# Minibinder variants against a Nostocales HTH cro/C1-type domain-containing protein

The target was an HTH cro/C1-type domain-containing protein from Nostocales.

Target sequence: MLIHKCFDETLKKYRITGAVLSRHVGVSPSHVSQFRNGKGGAVSHTTLEQMLEALEELAPGSRLYFCLLLAGKNPVDFLASSQNPDLRELVVSATPAEKAEILNTIANWVVNSKDEPIKNKVELELAG

Starting binder sequence: SEEEERMRDLRHKRRIFVIVAEKSRRAAEQAKRDGDPAAYRQALAQLNFSLVLIEEVEEQMAQ

Predicted structure:
Amino acid sequence: MLIHKCFDETLKKYRITGAVLSRHVGVSPSHVSQFRNGKGGAVSHTTLEQMLEALEELAPGSRLYFCLLLAGKNPVDFLASSQNPDLRELVVSATPAEKAEILNTIANWVVNSKDEPIKNKVELELAG
Amino acid sequence: SEEEERMRDLRHKRRIFVIVAEKSRRAAEQAKRDGDPAAYRQALAQLNFSLVLIEEVEEQMAQ
């Protein structure tokens, strides 16, 4: 699927209007419209980074939804199966330094966290 | 030409996934500073999935 189509599908899924996104990013609404329709030519990496950050701020989980579409996945099916061993094995691909930092941070939170599970946005959407 | 286009598409996708992984790592650091376990878990989940997608696209590039 083309990048601009993945972006447009993501905005529709999370009910983010081009007006809201453009205001949040600080670009014109026509710039957003041209990108969604594939008419604006190449988007700078800086602008793309800003749009992806705005997506996540406006709708947590939407940035990942976009990436899954771009990878040719069905985001609902893929995330529903995310507890499968294949995804767990892929966490192992982090660098040793990244693994150590993640483990230390999680350990600190386990010591200080309540025993109540924290729902993520994807689980809430699947339940709805 | 088709192979060149395929490789350009894969490199572009990989770059996007790397951007998302970097943003996810920074979001995890921010959540740690804020003392926000929910945001930290969210950021780690996104980092994990973006690393999965990077590995997959790198495998496709090696074909």

All structures and binding outcomes below are computational predictions, and none comes from an assay.

## The middle of each binder helix

L44G was predicted to make binding weaker. In the parent sequence, L44 on binder helix 2 packed against target I102, whereas the glycine variant could not be placed on the target with confidence. Glycine removes the hydrophobic side chain and also tends to destabilize helices, and either effect may have contributed. Leucine was retained.

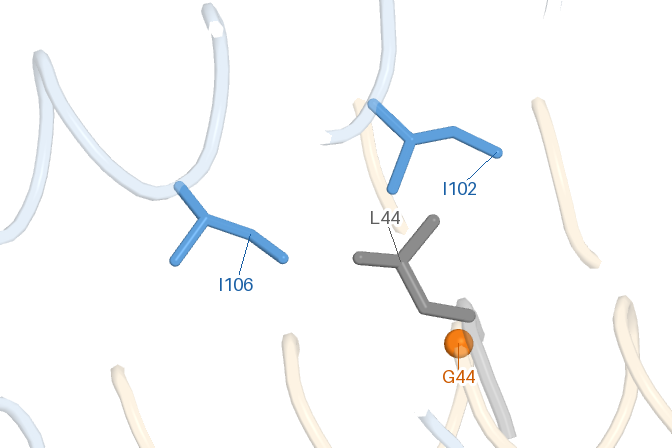
L44G near target I102 and I106, with the old side chain in gray, the new one in orange and target residues in blue. These views use one predicted model apiece and draw its polar contacts as dashes; the discussion ignores those that don't recur across predictions.

Against the target, A45H made for a better predicted binder. The alanine on helix 2 had no consistent contact, while the larger histidine just reached target L64 and S82, and the binder shifted on the target. Such marginal contacts do not clearly explain the gain. The H45 variant became the parent sequence.

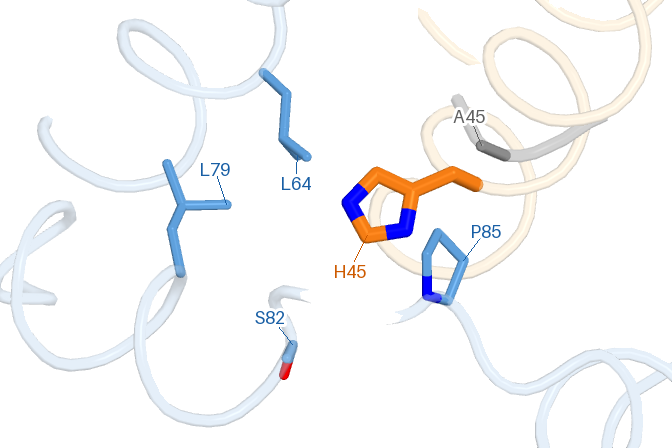
A45H with target L64, L79, S82 and P85.

Computed for V20T: much tighter binding to the target. V20 on helix 1 had packed against target R63 and C67. Threonine kept this packing and added a hydrogen bond to R63; the binder also shifted, and its K23 came to rest against the same arginine. Threonine is close to valine in shape but carries a hydroxyl, which probably suited a site bordered by a charged group. The mutation was carried forward.

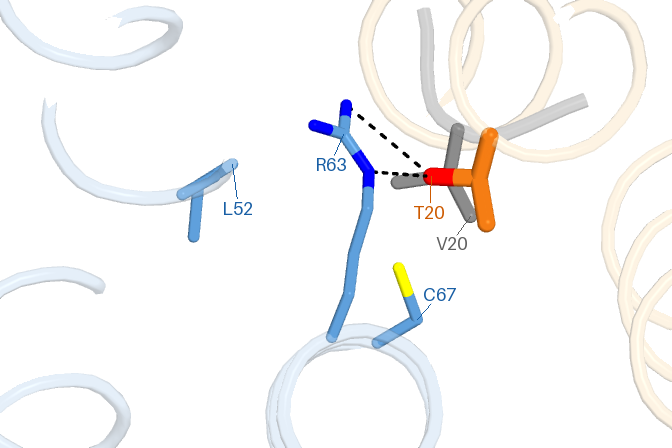
V20T with target L52, R63 and C67.

T20V and K32E, introduced together, made predicted binding much weaker. Valine still packed against target R63 and C67 but could not form the hydrogen bond. Further along helix 1, K32 had lain against target T105, and glutamate found no stable partner. In the shifted pose, binder K23 left target R63 and binder Y40 lost its hydrogen bond to target T105 and its packing on W109. New hydrogen bonds from binder R15 and Q46 evidently did not compensate. Reversing the earlier threonine gain was a likely cause, but the share due to K32E could not be separated. Neither mutation was kept.

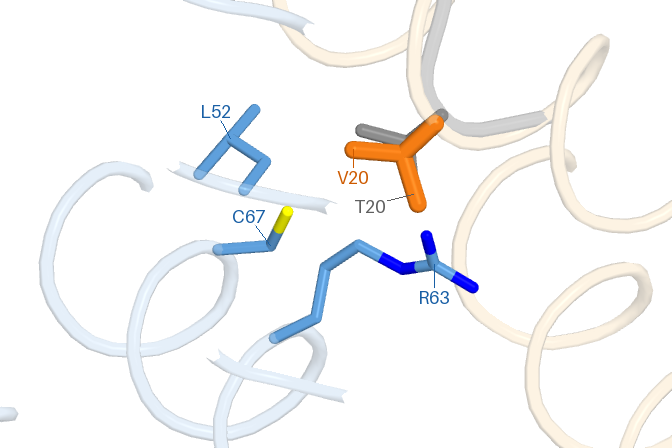
T20V with target L52, R63 and C67, the parent binder superposed on the variant's pose.

## Helix 1 beside target E98 and E49

Against the target, R25H made for an essentially unchanged binder in the prediction. R25 had formed a salt bridge with target E98, which the shorter, mostly neutral histidine did not replace. The hydrogen bond from binder Y40 to target T105 also disappeared. Neither interaction therefore seemed to contribute much, and the parent sequence stayed as it was.

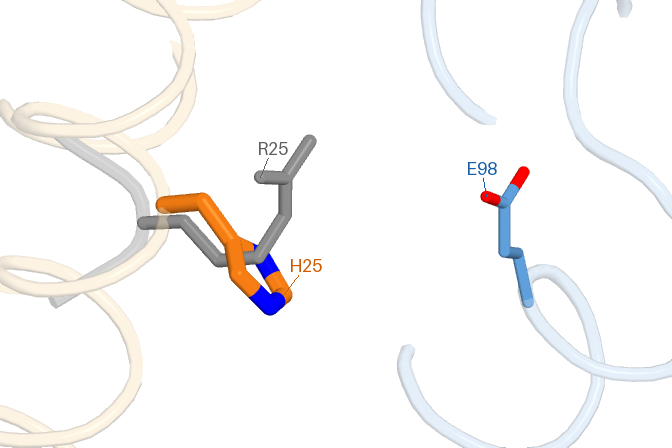
R25H with target E98.

Computed for I19R: about the same binding to the target. Both isoleucine and arginine packed against target E49, and the new positive charge formed no salt bridge with it. Elsewhere, binder R15 gained a hydrogen bond to target H45, while binder Y40 lost its bond to target T105. The aliphatic part of arginine may simply have stood in for isoleucine. I19 was retained.

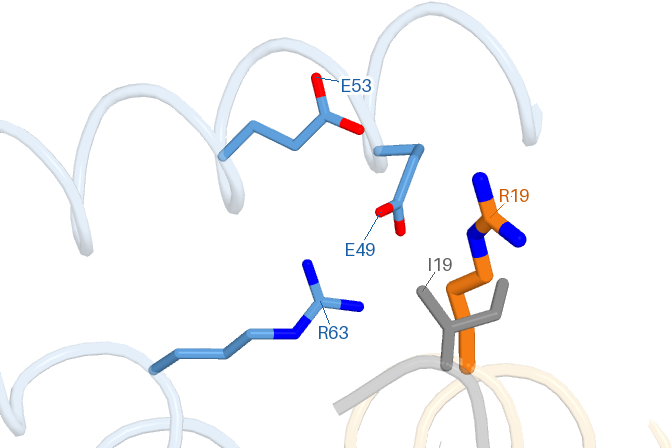
I19R with target E49, E53 and R63.

## Helix 2 opposite target T105 and W109

Y40M was predicted to make binding much weaker. The tyrosine, near the start of helix 2, had packed against target T105 and W109 and hydrogen-bonded to T105. Methionine held no consistent contact, and the binder adopted a different pose. A flexible side chain was apparently a poor substitute for the phenol group at this site, and the mutation was discarded.

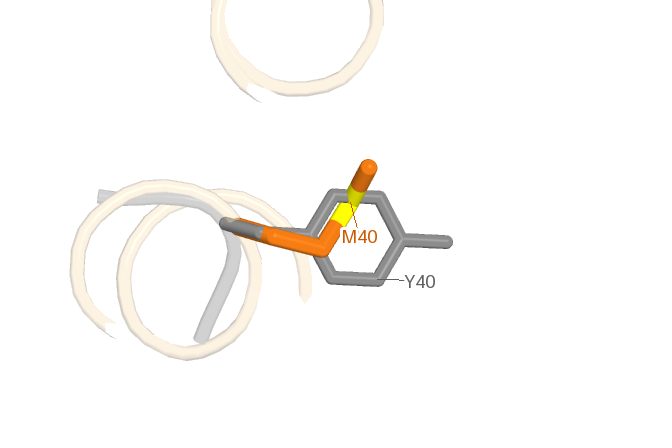
Y40M with the parent binder superposed on the variant's pose, where no target residue is near enough to be drawn.

Against the target, Y40F made for a far worse predicted binder. Phenylalanine preserved the ring that had lain against target T105 and W109 and removed only the hydroxyl, yet no reliable pose was obtained. An aromatic ring alone was thus insufficient. The hydrogen bond to T105 is an incomplete explanation, because R25H and I19R had lost it at no evident cost. Tyrosine was retained, although the contacts did not show why the preference was so strict.

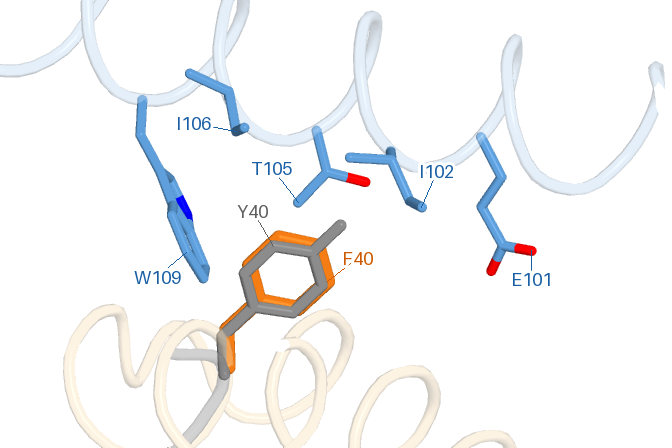
Y40F placed on the parent's pose, with target E101, I102, T105, I106 and W109.

## The surfaces around target S93, R63, L90 and C67

Computed for E55D: essentially unaltered binding to the target. E55 on helix 2 only grazed target S93, and the shorter aspartate made no lasting contact. The position appeared to be peripheral, so little was at stake in shortening its side chain. The parent sequence was kept.

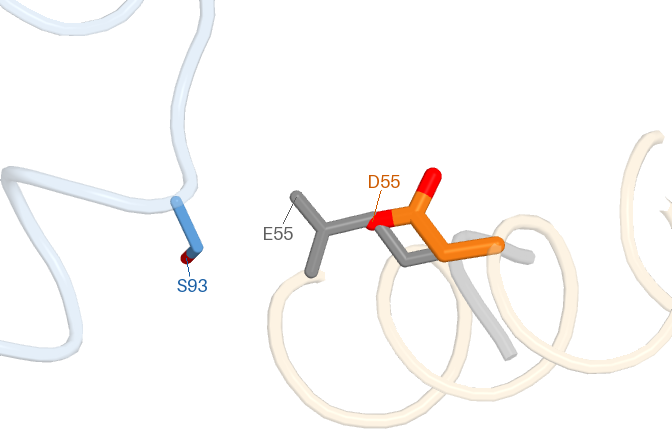
E55D with target S93.

K23Q combined with Q46L made predicted binding weaker. On helix 1, lysine had only packed against target R63, whereas glutamine hydrogen-bonded to R63 and to the backbone of target E49, and packed against E53. On helix 2, Q46 had contacted target L64, and leucine contacted both L64 and R63. Binder R15, I16 and I19 gained contacts, but binder F49 and L53 lost their packing against target L79 and L68, respectively. Leucine cannot make the side-chain hydrogen bonds to target E56 and R63 that Q46 had formed in some earlier models, which may have been costly. The two mutations were not separated here, and the pair was discarded.

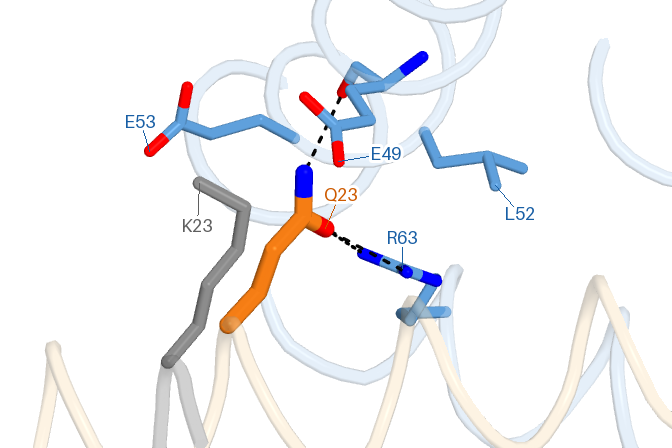
K23Q, from the variant also carrying Q46L, with target E49, L52, E53 and R63.

Against the target, N48D made for a much worse predicted binder. N48 on helix 2 had packed against target L90 and hydrogen-bonded to its backbone; with aspartate, the model gave no dependable pose. The two side chains are nearly the same size, but aspartate lacks the amide donor and carries a negative charge. That charge may have been unwelcome beside a leucine and near the acidic target residues D86 and E89. Asparagine was retained.

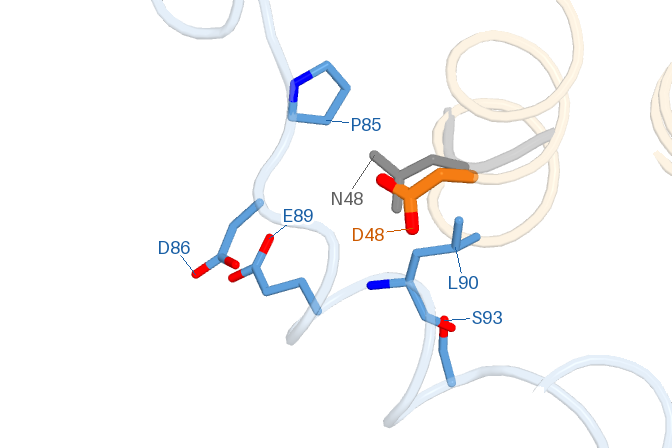
N48D placed on the parent's pose, with target P85, D86, E89, L90 and S93.

Computed for F17E: far weaker binding to the target. F17 on helix 1 had covered target C67, L70 and A71, and the glutamate variant could not be confidently positioned. This nonpolar patch offers a carboxylate no charged partner, so the mutation probably both removed hydrophobic packing and imposed a desolvation cost. It was not carried forward.

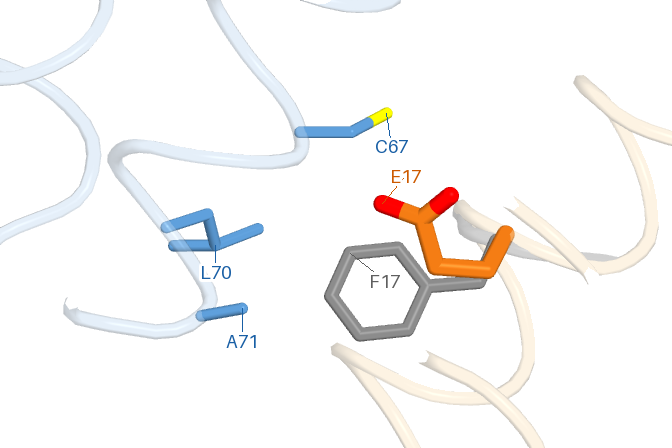
F17E placed on the parent's pose, with target C67, L70 and A71.

## Binder glutamates near target S93 and E101

E55Q left predicted binding about the same. The faint contact with target S93 was lost, as was the hydrogen bond from binder Y40 to target T105. Taken with E55D, this suggested that neither the length nor the charge of the glutamate mattered much. E55 remained in the parent sequence.

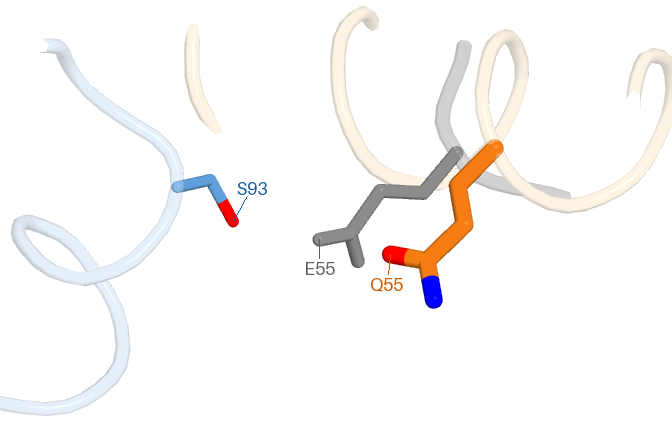
E55Q with target S93.

Against the target, E29R made for a binder of similar predicted strength. E29 on helix 1 had sat close to the like-charged target E101, but arginine only brushed that residue and formed no salt bridge. Binder K23 now lay near the like charge of target R63, and binder Y40 again lost its hydrogen bond. The original repulsion may have been weak, or its relief offset by these changes. The mutation was not adopted.

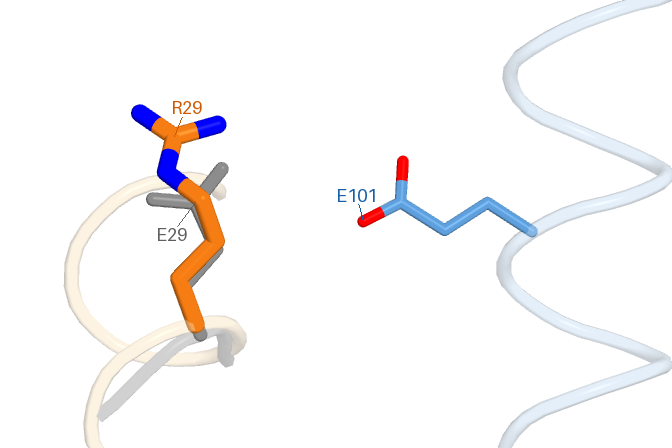
E29R with target E101.

## The surfaces around target E49, R63, F78 and C67

Computed for K23Q together with V52M: tighter binding to the target. Where lysine had merely rested against target R63, glutamine hydrogen-bonded to R63, E53 and the backbone of E49, and packed against E53. On helix 2, V52 had made no consistent contact, while the longer methionine reached target F78. Binder K13, I16 and I19 gained packing against target I3, L52 and H45, respectively. Binder T20 lost its hydrogen bond to target R63, so that bond was evidently dispensable in this setting.

This comparison could not divide the gain between the mutations, although it made Q46L the more likely liability in the earlier pairing. The double mutant became the parent sequence.

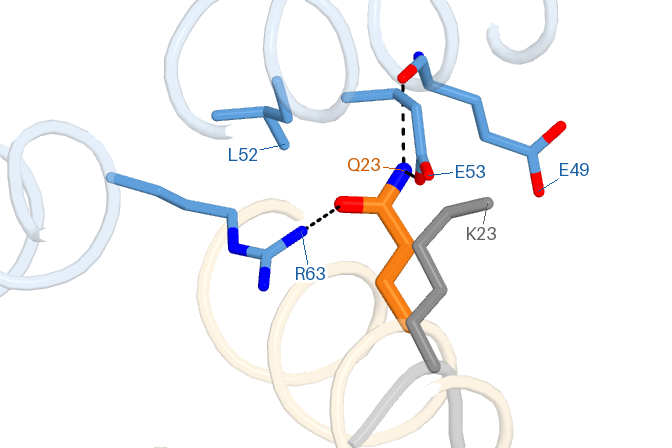
K23Q, from the variant also carrying V52M, with target E49, L52, E53 and R63.

M52Y made no appreciable difference to predicted binding. Tyrosine gave up the methionine's packing against target F78 and only skimmed target K73. The F78 contact from this position therefore seemed to matter little, and the site tolerated a bulkier residue. Methionine was retained.

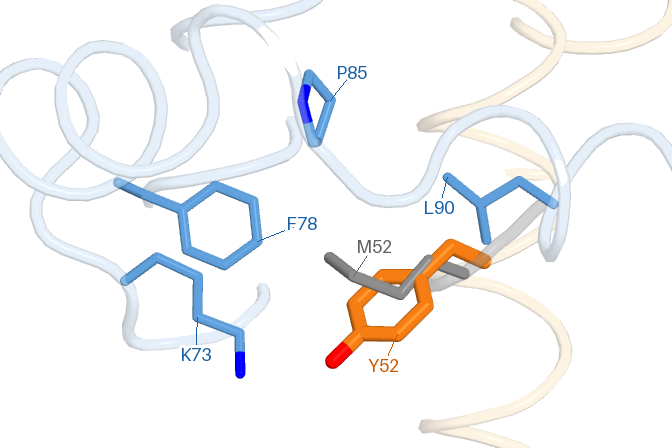
M52Y with target K73, F78, P85 and L90.

Against the target, Q23K made for a far worse predicted binder. The glutamine's hydrogen bonds to target E49, E53 and R63 were lost, and in a shifted pose lysine formed a salt bridge with target E89 instead. Binder K13 lost its contacts with target I3 and L70, and binder I16 left target L52. This reversion isolated position 23 and showed that glutamine mattered with M52 present. A neutral amide can both donate and accept hydrogen bonds, which probably fitted the mixed charges here better than a lysine beside target R63. Q23 was kept.

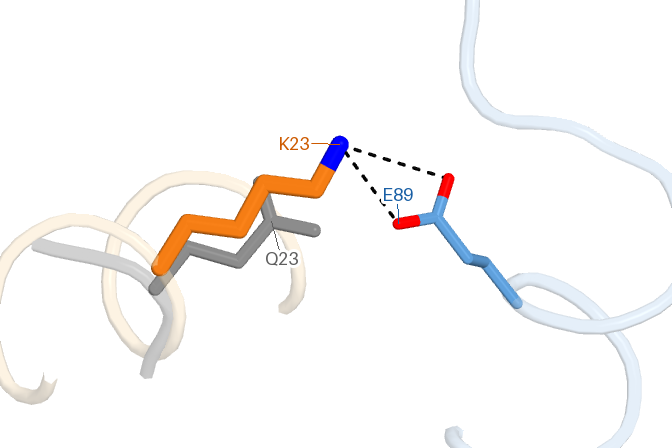
Q23K with target E89, the parent binder superposed on the variant's pose.

Computed for F17E in the parent sequence now carrying Q23 and M52: much weaker binding to the target. As before, replacing the ring that covered target C67, L70 and A71 left no trustworthy pose. The added contacts elsewhere apparently could not make up for a charge on this hydrophobic patch. F17 was retained.

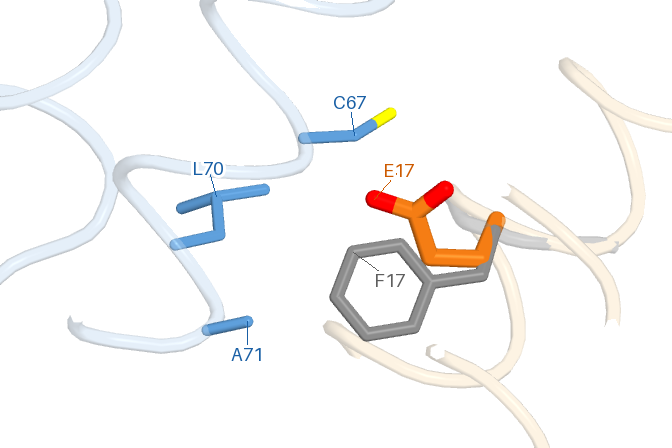
F17E placed on the pose of the Q23/M52 parent, with target C67, L70 and A71.

E22Q left predicted binding essentially unchanged. E22 on helix 1 had been close to the like-charged target E49, and glutamine removed that pairing without making a stable contact of its own. As with E29R, relieving an apparent repulsion brought no benefit, perhaps because solvent already screened the charges. The parent sequence was kept.

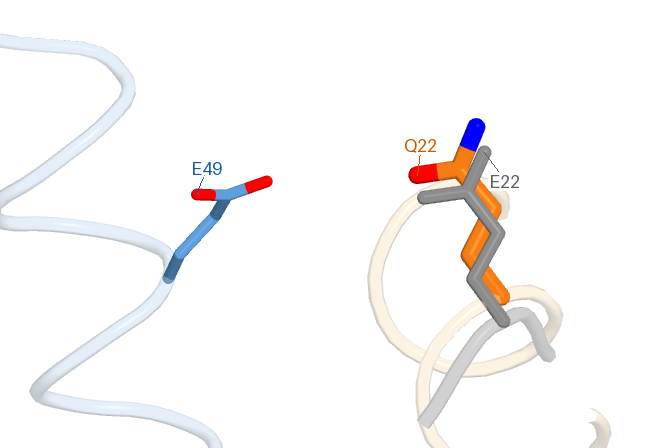
E22Q with target E49.

## The complete interface

The best design carried V20T, K23Q, A45H and V52M. It was predicted to bind far better than the starting binder, and its interface was modelled with confidence.

Final binder sequence: SEEEERMRDLRHKRRIFVITAEQSRRAAEQAKRDGDPAAYRQALHQLNFSLMLIEEVEEQMAQ

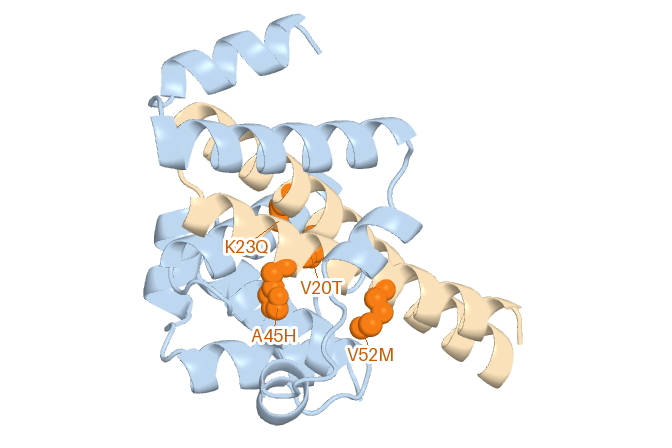
The whole final complex, with the target in pale blue, the binder in pale orange and side chains that differ from the start as orange spheres.

The predictions favored hydrophobic side chains on the target's nonpolar surfaces, notably binder F17 against target C67, L70 and A71, and binder L44 against target L90 and I102. Binder I16, F49 and L53 also packed extensively, although they were never mutated. Against target T105 and W109, tyrosine was strongly preferred at binder position 40 over both phenylalanine and methionine.

At the polar sites, the predictions favored uncharged side chains capable of hydrogen bonding: binder T20 beside target R63, binder Q23 among target E49, E53 and R63, and binder N48 at target L90, though N48 showed only packing in the final model. Binder Q46, which hydrogen-bonded to target E56 and R63, also seemed worth keeping, on less direct evidence. Histidine was preferred to alanine at binder position 45 for reasons that remained unclear.

The predictions argued against acidic residues at binder positions 17 and 48, glycine at 44, and a return to lysine at 23. Binder positions 19, 22, 25, 29, 52 and 55 tolerated the single substitutions tried, and adjusting charge at the edge of the interface brought no predicted gain.